# A nanobody interface on methionine–tRNA ligase

The target is methionine–tRNA ligase, the enzyme that attaches methionine to its tRNA, and the chain used here may be a single domain of it. The site combines a polar, lysine-rich loop with strands and neighboring loops that present aliphatic side chains and backbone hydrogen-bonding groups.

Target sequence: MITIEDFVKVELKTGKVLEAQRVEKSNKLIVMKVDTGEERQIVAGIGKAYTPEELVGRTIVVVTNLEPAKLMGVESNGMLLAASDEEGNLAVITPEKEIKAGARVK

Starting nanobody sequence: QWQLVESGGGLVQAGGSLRLSCTASGFTIKNRIFGWYRQTAGNEREWVAFILDDGGLNYADSVKGRFTISRDNAKNTVYLQMNSLKPEDTAVYYCATLDVGPYPRFSWGQGTPVTVSS

Co-folded model of the target and the binder:
């Protein structure tokens, strides 16, 4: 059980996917440039469920205050939100209505 | 339970060779992303080599041409062949696999120390 004070420590923002590419020789990893009010690079293991092409232009929800991760020297500055079920289906979380990049999510 | 166990570390003279092994138990290594990291005291872990799920190989510049990562699916083991060792290669070497998902995270072994004497 967490408190509301624990939850508000997590900084969530909307982000517009500007660019996306597969990591060469990986079917699982996608590298994205995302505008969350500032541009940031995000690496996510969603490549089995999504193509880079269907991600570009999409608005996603990003945790923006995680410590940077380095994957083979490539920095990942955030985590997109996705839901998965017990059958292995994966869906990226997106706003139901259009909203600008960098909006605070609460 | 899932485990990664490194072995093959030790003391070696500069110019020598070692082969590190990382054996997985509780899961299969086939089609998984694996890497080797190393760490000296007081510093963050630095990446050394990766083998990607599609077989791609990546090496840090400091080890390129000297180190080779490989995997043996039948033995459920990933290797790091280290040749032409230098004192600067002295570190604790960690095997890691990348747990893919919305936020890729590493699962680490316990590490195997390597000391290269001059």
């Amino acid at each position: 059980m967490i408190t509301i004070e624990d939850f508000v420590k997590v900084e969530l923002k909307t982000g517009k996917v500007l660019e996306a590419q597969r990591v060469e020789k990986s079917n699982k990893l996608i590298v994205m440039k995302v505008d969350t009010g500032e541009e940031r690079q995000i690496v996510a293991g969603i490549g089995k469920a999504y193509t880079p092409e269907e991600l570009v232009g999409r608005t996603i929800v990003v945790v923006t205050n995680l410590e940077p991760a380095k994957l083979m020297g490539v920095e990942s500055n955030g985590m997109l939100l996705a839901a998965s079920d017990e059958e292995g289906n994966l869906a990226v979380i997106t706003p139901e209505k259009e909203i600008k990049a960098g909006a605070r999510v609460k | 339970q899932w485990q990664l166990v490194e072995s093959g570390g030790g003391l070696v003279q500069a110019g020598g060779s070692l082969r590190l092994s990382c054996t997985a138990s509780g899961f299969t290594i086939k089609n998984r992303i694996f890497g080797w990291y190393r760490q000296t005291a007081g510093n963050e872990r630095e990446w050394v080599a990766f083998i990607l799920d599609d077989g791609g190989l990546n090496y840090a510049d400091s080890v390129k041409g000297r180190f080779t990562i490989s995997r043996d699916n039948a033995k459920n083991t990933v290797y790091l062949q280290m040749n032409s060792l230098k004192p600067e290669d002295t570190a604790v070497y960690y095997c890691a696999t990348l747990d893919v998902g919305p936020y890729p995270r590493f699962s680490w072994g316990q590490g195997t120390p390597v000391t290269v004497s001059s």

Numbering is sequential along each chain and follows no antibody scheme. In the starting design, the binder's second complementarity-determining region (CDR2) meets the target's Lys25–Lys28 loop and, with framework residue Trp47, surrounds target Met72. CDR3 lies across target residues including Leu29, Gly45 and Met79. All structures and outcomes here are computer predictions, based on a model's assessment of the interface, and none is measured.

## CDR2 and the polar loop

Trial 1 makes Asp54→Glu in CDR2 and is predicted to stabilize the complex. Aspartate rests against target Lys25 and pairs with its backbone. Glutamate, one methylene longer, keeps these interactions, reaches Ser26 and Asn27, and hydrogen-bonds to Asn27, although binder Pro104 loses touch with target Leu71. Since the charge is unchanged, reach is the likely advantage. Glu54 is carried forward.

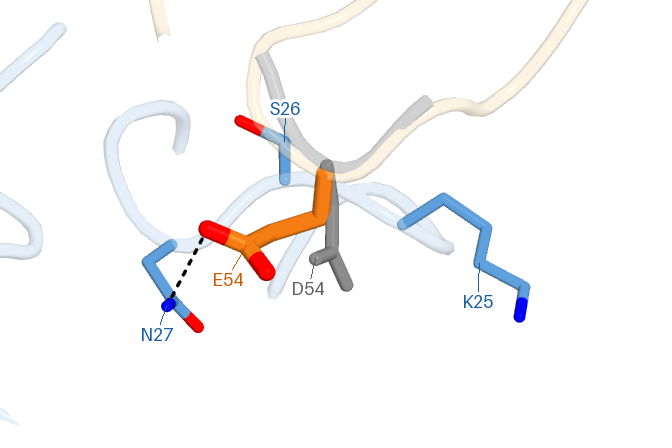
Asp54→Glu beside target Lys25, Ser26 and Asn27, with the old side chain gray, the new one orange and target residues blue. The close-ups each come from a single predicted structure, whose polar contacts are dashed; the discussion ignores those that don't recur across predictions.

## CDR3 on the strands, CDR2 on the loop

In trial 2, Gly101→Phe in CDR3 is predicted to be neutral. Glycine makes a backbone hydrogen bond with target Gly45, which phenylalanine gives up for contact with target Leu90. The nonpolar gain may simply offset the polar loss, and glycine stays.

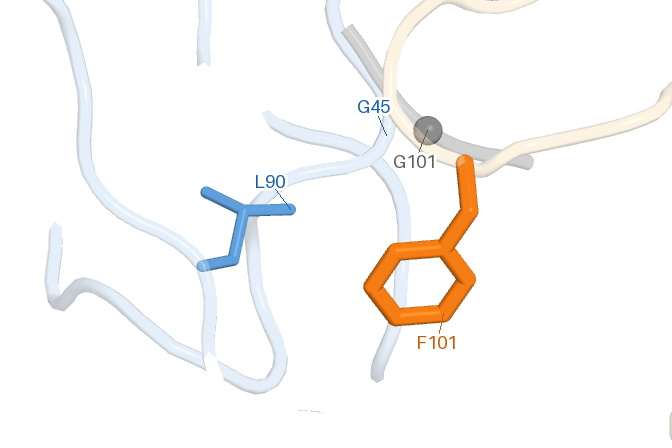
Gly101→Phe with target Gly45 and Leu90.

Trial 3, Gly101→Met/Pro104→Tyr, ranks about level with the best design so far. Methionine also exchanges the Gly45 bond for Leu90, while binder Val100 takes over the pairing with Gly45. Position 104 shifts from target Ala44 to Val43, Ala69 and Ser76. Elsewhere in CDR3, Leu98 and Tyr103 lose target Leu29 and Leu66, respectively. The rearrangement appears to balance out, and neither mutation is kept.

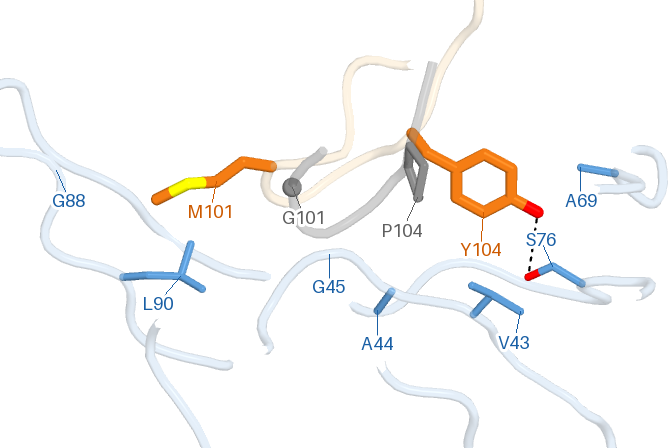
Gly101→Met/Pro104→Tyr among target Val43, Ala44, Gly45, Ala69, Ser76 and Leu90.

Glu54→Gln, in trial 4, leaves predicted binding essentially unchanged. The amide still lies along target Lys25, Ser26 and Asn27 and retains the backbone pairing, but the hydrogen bond to Asn27 is gone. This suggests that side-chain length matters more here than either that bond or the negative charge. Glu54 remains.

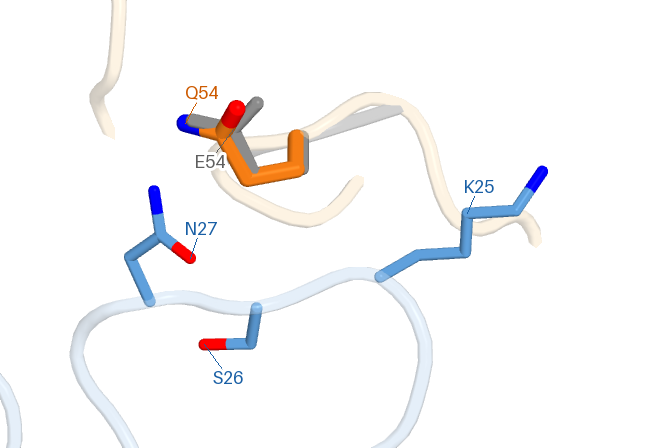
Glu54→Gln alongside target Lys25, Ser26 and Asn27.

## CDR3 across the nonpolar surface

Trial 5 introduces Pro104→Ile, which is predicted to boost binding. Proline touches target Ala44, whereas isoleucine settles against Val43 and Ala69. Binder Phe50 also replaces Leu98 against target Leu71, and binder Tyr103 loses target Leu66. A branched aliphatic group plausibly suits this small hydrophobic patch. Tyrosine reaches the same residues in trial 3 without a net gain, so shape may matter, although the second mutation there clouds the comparison. Ile104 is carried forward.

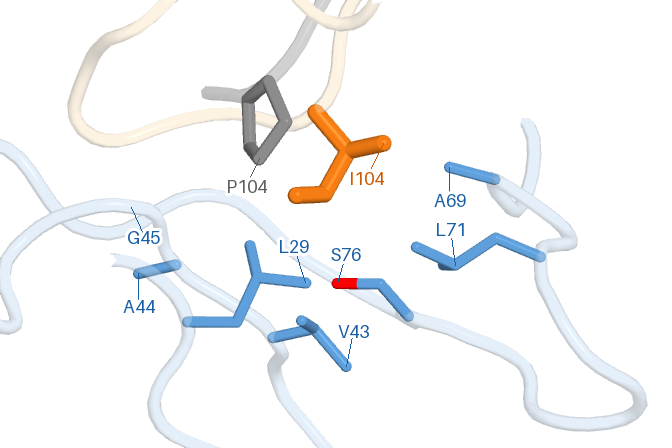
Pro104→Ile amid target Leu29, Val43, Ala44, Ala69 and Leu71.

With Tyr103→Pro, trial 6 ranks about the same as the best design so far. In this background the tyrosine leans only on target Met79, and proline does likewise, which may explain why the ring can be spared. The backbone bond between binder Gly101 and target Gly45 disappears without an evident net cost. Tyr103 is retained.

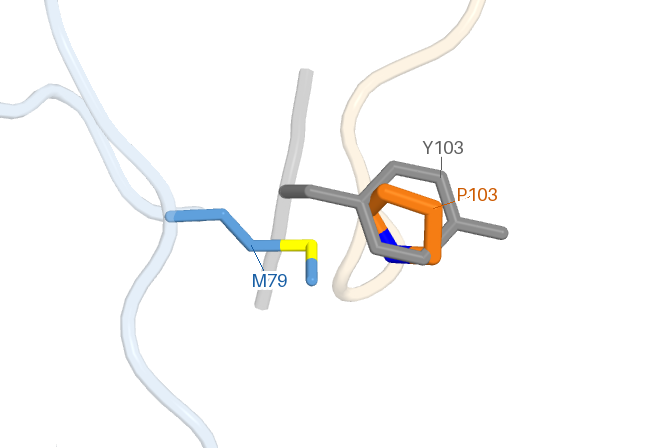
Tyr103→Pro next to target Met79.

Trial 7 combines Gly101→Phe/Phe106→Tyr, and the pair is predicted to be beneficial. Phe101 now nestles among target Ile46, Ala82, Ser84 and Leu90, while binder Val100 assumes the backbone bond to Gly45. Where Phe106 only grazes target Lys70 and Leu71, tyrosine hydrogen-bonds to the Lys70 backbone, as binder Tyr37 gives up its own bond there.

Fuller burial of Phe101 and the added hydroxyl could both contribute. Neither can take sole credit, because Tyr106 is not tested alone and the neutral Phe101 variant of trial 2 lacks Ile104. Both mutations are carried forward.

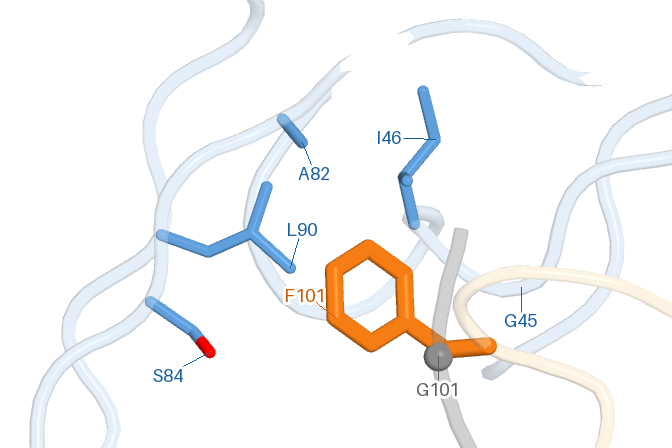
Gly101→Phe with target Gly45, Ile46, Ala82, Ser84 and Leu90.

In trial 8, Gly56→Tyr/Tyr103→Arg ranks far lower. In the best design so far, CDR2 Gly56 only brushes target Lys25. Tyr103, however, now lies against target Leu66, Ala69, Gly78 and Met79 and hydrogen-bonds to the backbones of Glu67 and Ser76. The variant cannot be placed reliably on the target, so there are no new contacts to interpret, and the loss cannot be assigned to either mutation.

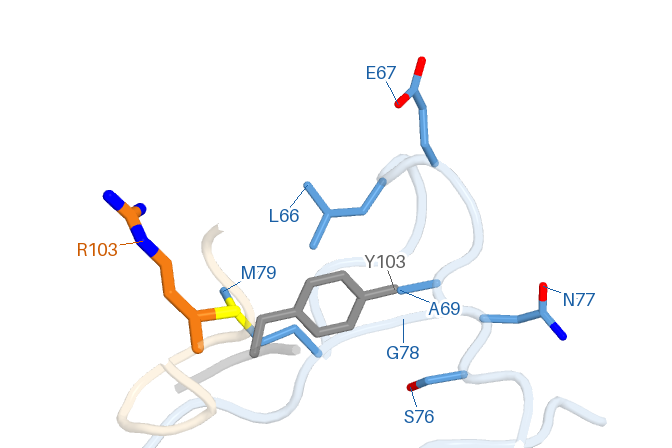
Tyr103→Arg with target Leu66, Glu67, Ala69, Ser76, Gly78 and Met79.

Trial 9, Gly56→Ala/Tyr103→Arg, is predicted to destabilize the complex severely. Alanine makes closer contact with target Lys25 than glycine does. Arginine preserves the tyrosine's contacts with Leu66 and Met79 and its bond to Glu67, but loses Ala69, Gly78 and the Ser76 bond. Binder Phe101 also parts from target Ile46. Arginine is common to this trial and the previous one, suggesting that a flexible cation replaces the ring poorly, though position 56 changes in both. Neither pair is kept.

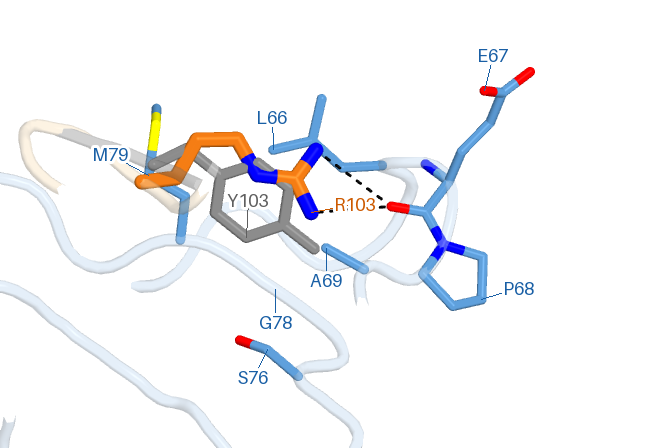
Tyr103→Arg near target Leu66, Glu67, Pro68, Ala69, Ser76 and Met79.

## CDR2 near Ser26 and CDR3 near Met79 of the target

Leu52→Pro, the CDR2 mutation of trial 10, is predicted to be strongly deleterious. Leucine bridges target Ser26 and Met72, while proline scarcely reaches Lys25. Binder Asn31 and Asp53 lose hydrogen bonds to the polar loop, and Ile33 leaves target Leu29. New salt bridges, from binder Asp53 to target Lys28 and from Glu54 to target Lys48, do not compensate. Proline probably both removes useful packing and distorts CDR2, and Leu52 stays.

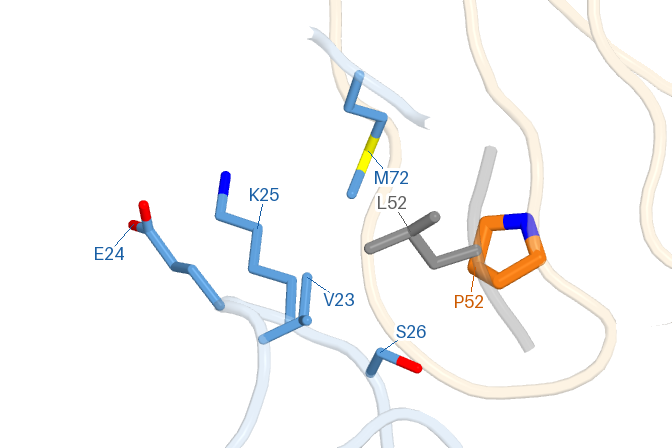
Leu52→Pro with target Val23, Glu24, Lys25, Ser26 and Met72.

Trial 11 makes Pro102→Glu in CDR3 and is predicted to diminish binding sharply. Proline sits against target Met79, but glutamate finds no lasting partner. Its neighbors suffer too: Phe101 loses target Ile46, and Tyr103 loses its bond to target Ser76. Proline, which is retained, may hold the flanking rings in position, and a carboxylate is a poor match for methionine.

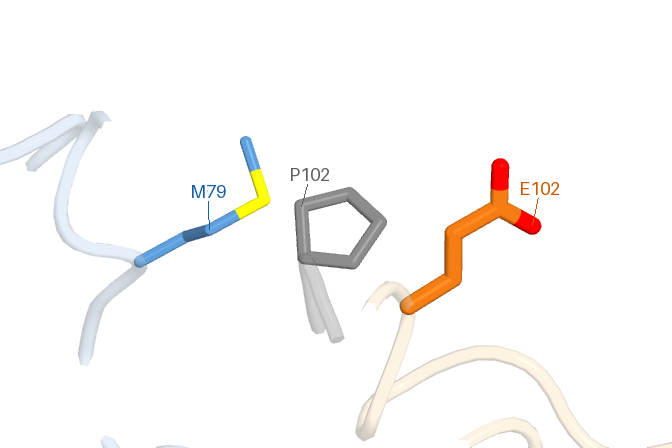
Pro102→Glu beside target Met79.

Trial 12 applies Tyr103→Pro to the best design so far, and the variant ranks lower. Of the tyrosine's partners only target Met79 remains, and the backbone bonds to Glu67 and Ser76 vanish. Binder Phe101 and Pro102 also lose Ile46 and Met79, respectively. The same mutation is neutral in trial 6, where tyrosine touches only Met79. The cost of replacing a residue thus seems to depend on how well the surrounding loop seats it.

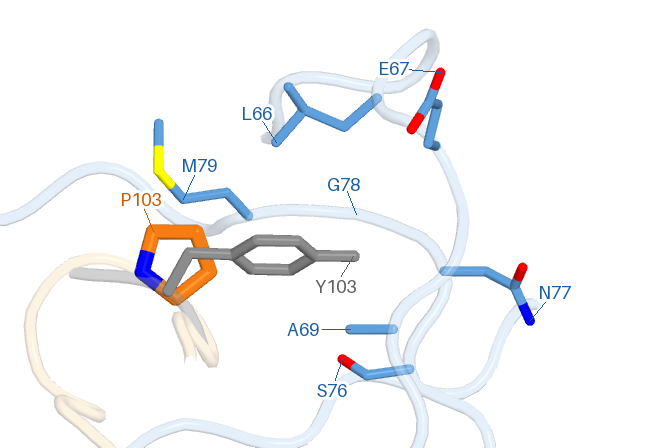
Tyr103→Pro among target Leu66, Glu67, Ala69, Ser76, Gly78 and Met79.

For Asp53→Thr/Phe101→Ser, trial 13, the prediction is a large loss of binding. Binder Asp53 hydrogen-bonds to target Ser26 and the backbones of Asn27 and Lys28, while Phe101 covers the patch around Ile46 and Leu90. Threonine lacks the carboxylate and serine the ring, so CDR2 and CDR3 may loosen together. No dependable arrangement of the complex emerges, however, and the separate effects are unknown.

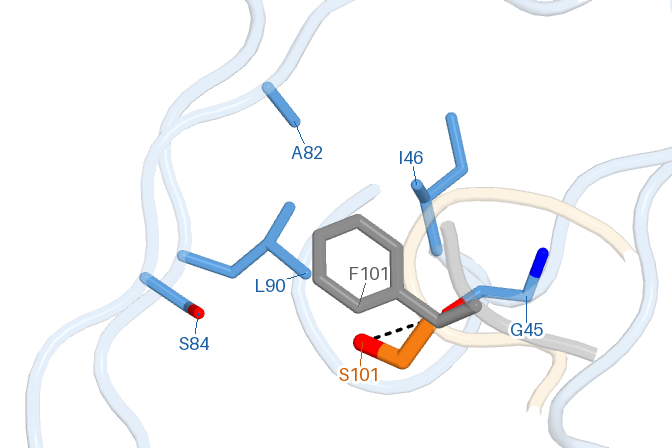
Phe101→Ser with target Gly45, Ile46, Ala82, Ser84 and Leu90.

In trial 14, Tyr103→Leu is predicted to destabilize the complex greatly. Leucine keeps target Met79 but misses Leu66, Ala69 and Gly78, and the bonds to Glu67 and Ser76 are lost. This single mutation indicates that hydrophobicity alone is insufficient here. The contacts do not explain why leucine fares worse than proline.

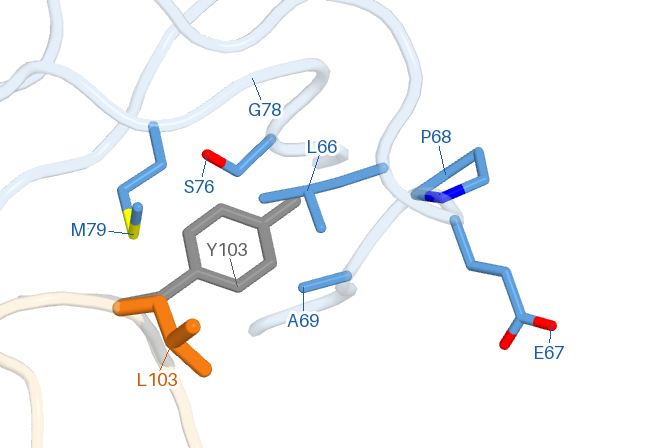
Tyr103→Leu near target Leu66, Glu67, Ala69, Ser76 and Met79.

Trial 15, Leu52→Thr/Glu54→Asp, ranks much lower than the best design so far. Threonine stays against target Ser26 and adds a bond to the Lys25 backbone, but no longer reaches Met72. Aspartate withdraws from target Asn27 to pair with Lys25. As with proline at position 52, new polar contacts apparently fail to replace leucine's packing. The shorter acid is also less favored in trial 1, so both mutations may contribute.

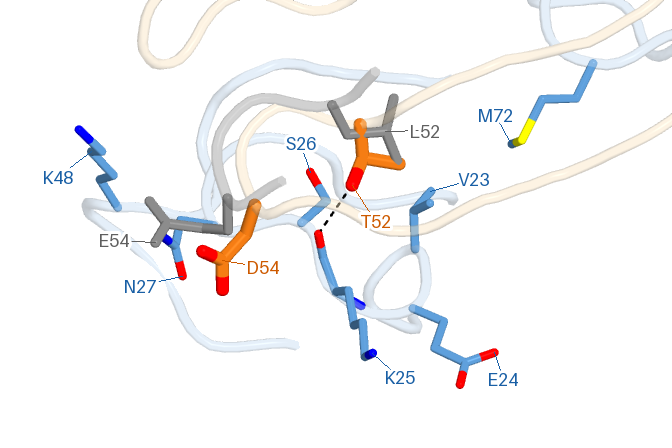
Leu52→Thr/Glu54→Asp with target Lys25, Ser26, Asn27, Lys48 and Met72.

Phe101→Ser/Tyr103→Val, in trial 16, is predicted to be highly deleterious. Serine merely skims target Gly45 and Leu90, giving up the ring's contacts with Ile46, Ala82 and Ser84. Valine retains only target Met79, which binder Pro102 now loses. Removing both rings probably leaves CDR3 too little surface against the target, though their shares cannot be separated.

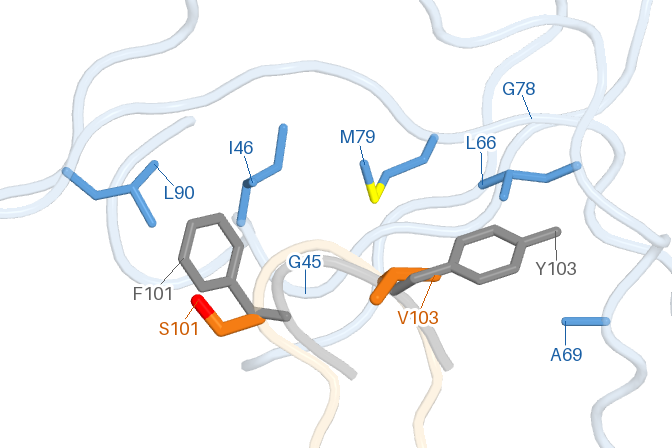
Phe101→Ser/Tyr103→Val among target Gly45, Ile46, Leu66, Ala69, Met79 and Leu90.

## The whole interface

The best design overall is that of trial 7, carrying Asp54→Glu/Gly101→Phe/Pro104→Ile/Phe106→Tyr. It ranks far higher than the starting design, and its interface is predicted with moderate confidence.

Final sequence: QWQLVESGGGLVQAGGSLRLSCTASGFTIKNRIFGWYRQTAGNEREWVAFILDEGGLNYADSVKGRFTISRDNAKNTVYLQMNSLKPEDTAVYYCATLDVFPYIRYSWGQGTPVTVSS

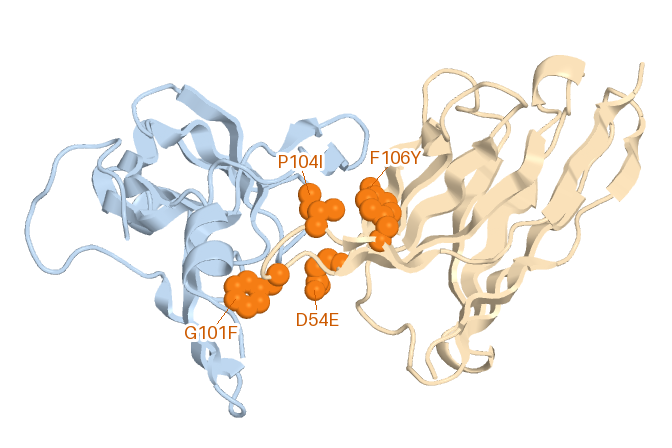
The final complex, with the target pale blue, the binder pale orange and the side chains that differ from the start as orange spheres.

The predictions favor a CDR3 that combines shaped nonpolar surfaces with hydrogen bonds to the target's backbone. Binder position 103 prefers tyrosine, which spans target Leu66, Ala69 and Met79 while bonding to Glu67 and Ser76. Beside it, proline suits position 102, and a branched aliphatic residue at 104 fits target Val43 and Ala69. Phe101, facing target Ile46 and Leu90, and Tyr106, bonded to target Lys70, are favored as a pair.

In CDR2, the predictions favor leucine at 52 to bridge target Ser26 and Met72, and a polar side chain at 54 long enough to reach Asn27, either glutamate or glutamine. Binder Asp53 supplies hydrogen bonds to the same loop, although its contribution is not isolated.

Once this arrangement is in place, the changes to avoid are proline at 52, an acid at 102, and leucine or proline at 103. Combinations containing Arg103, Ser101 or Thr52 also rank poorly. Across these variants, added polar contacts are not predicted to make up for lost hydrophobic fit.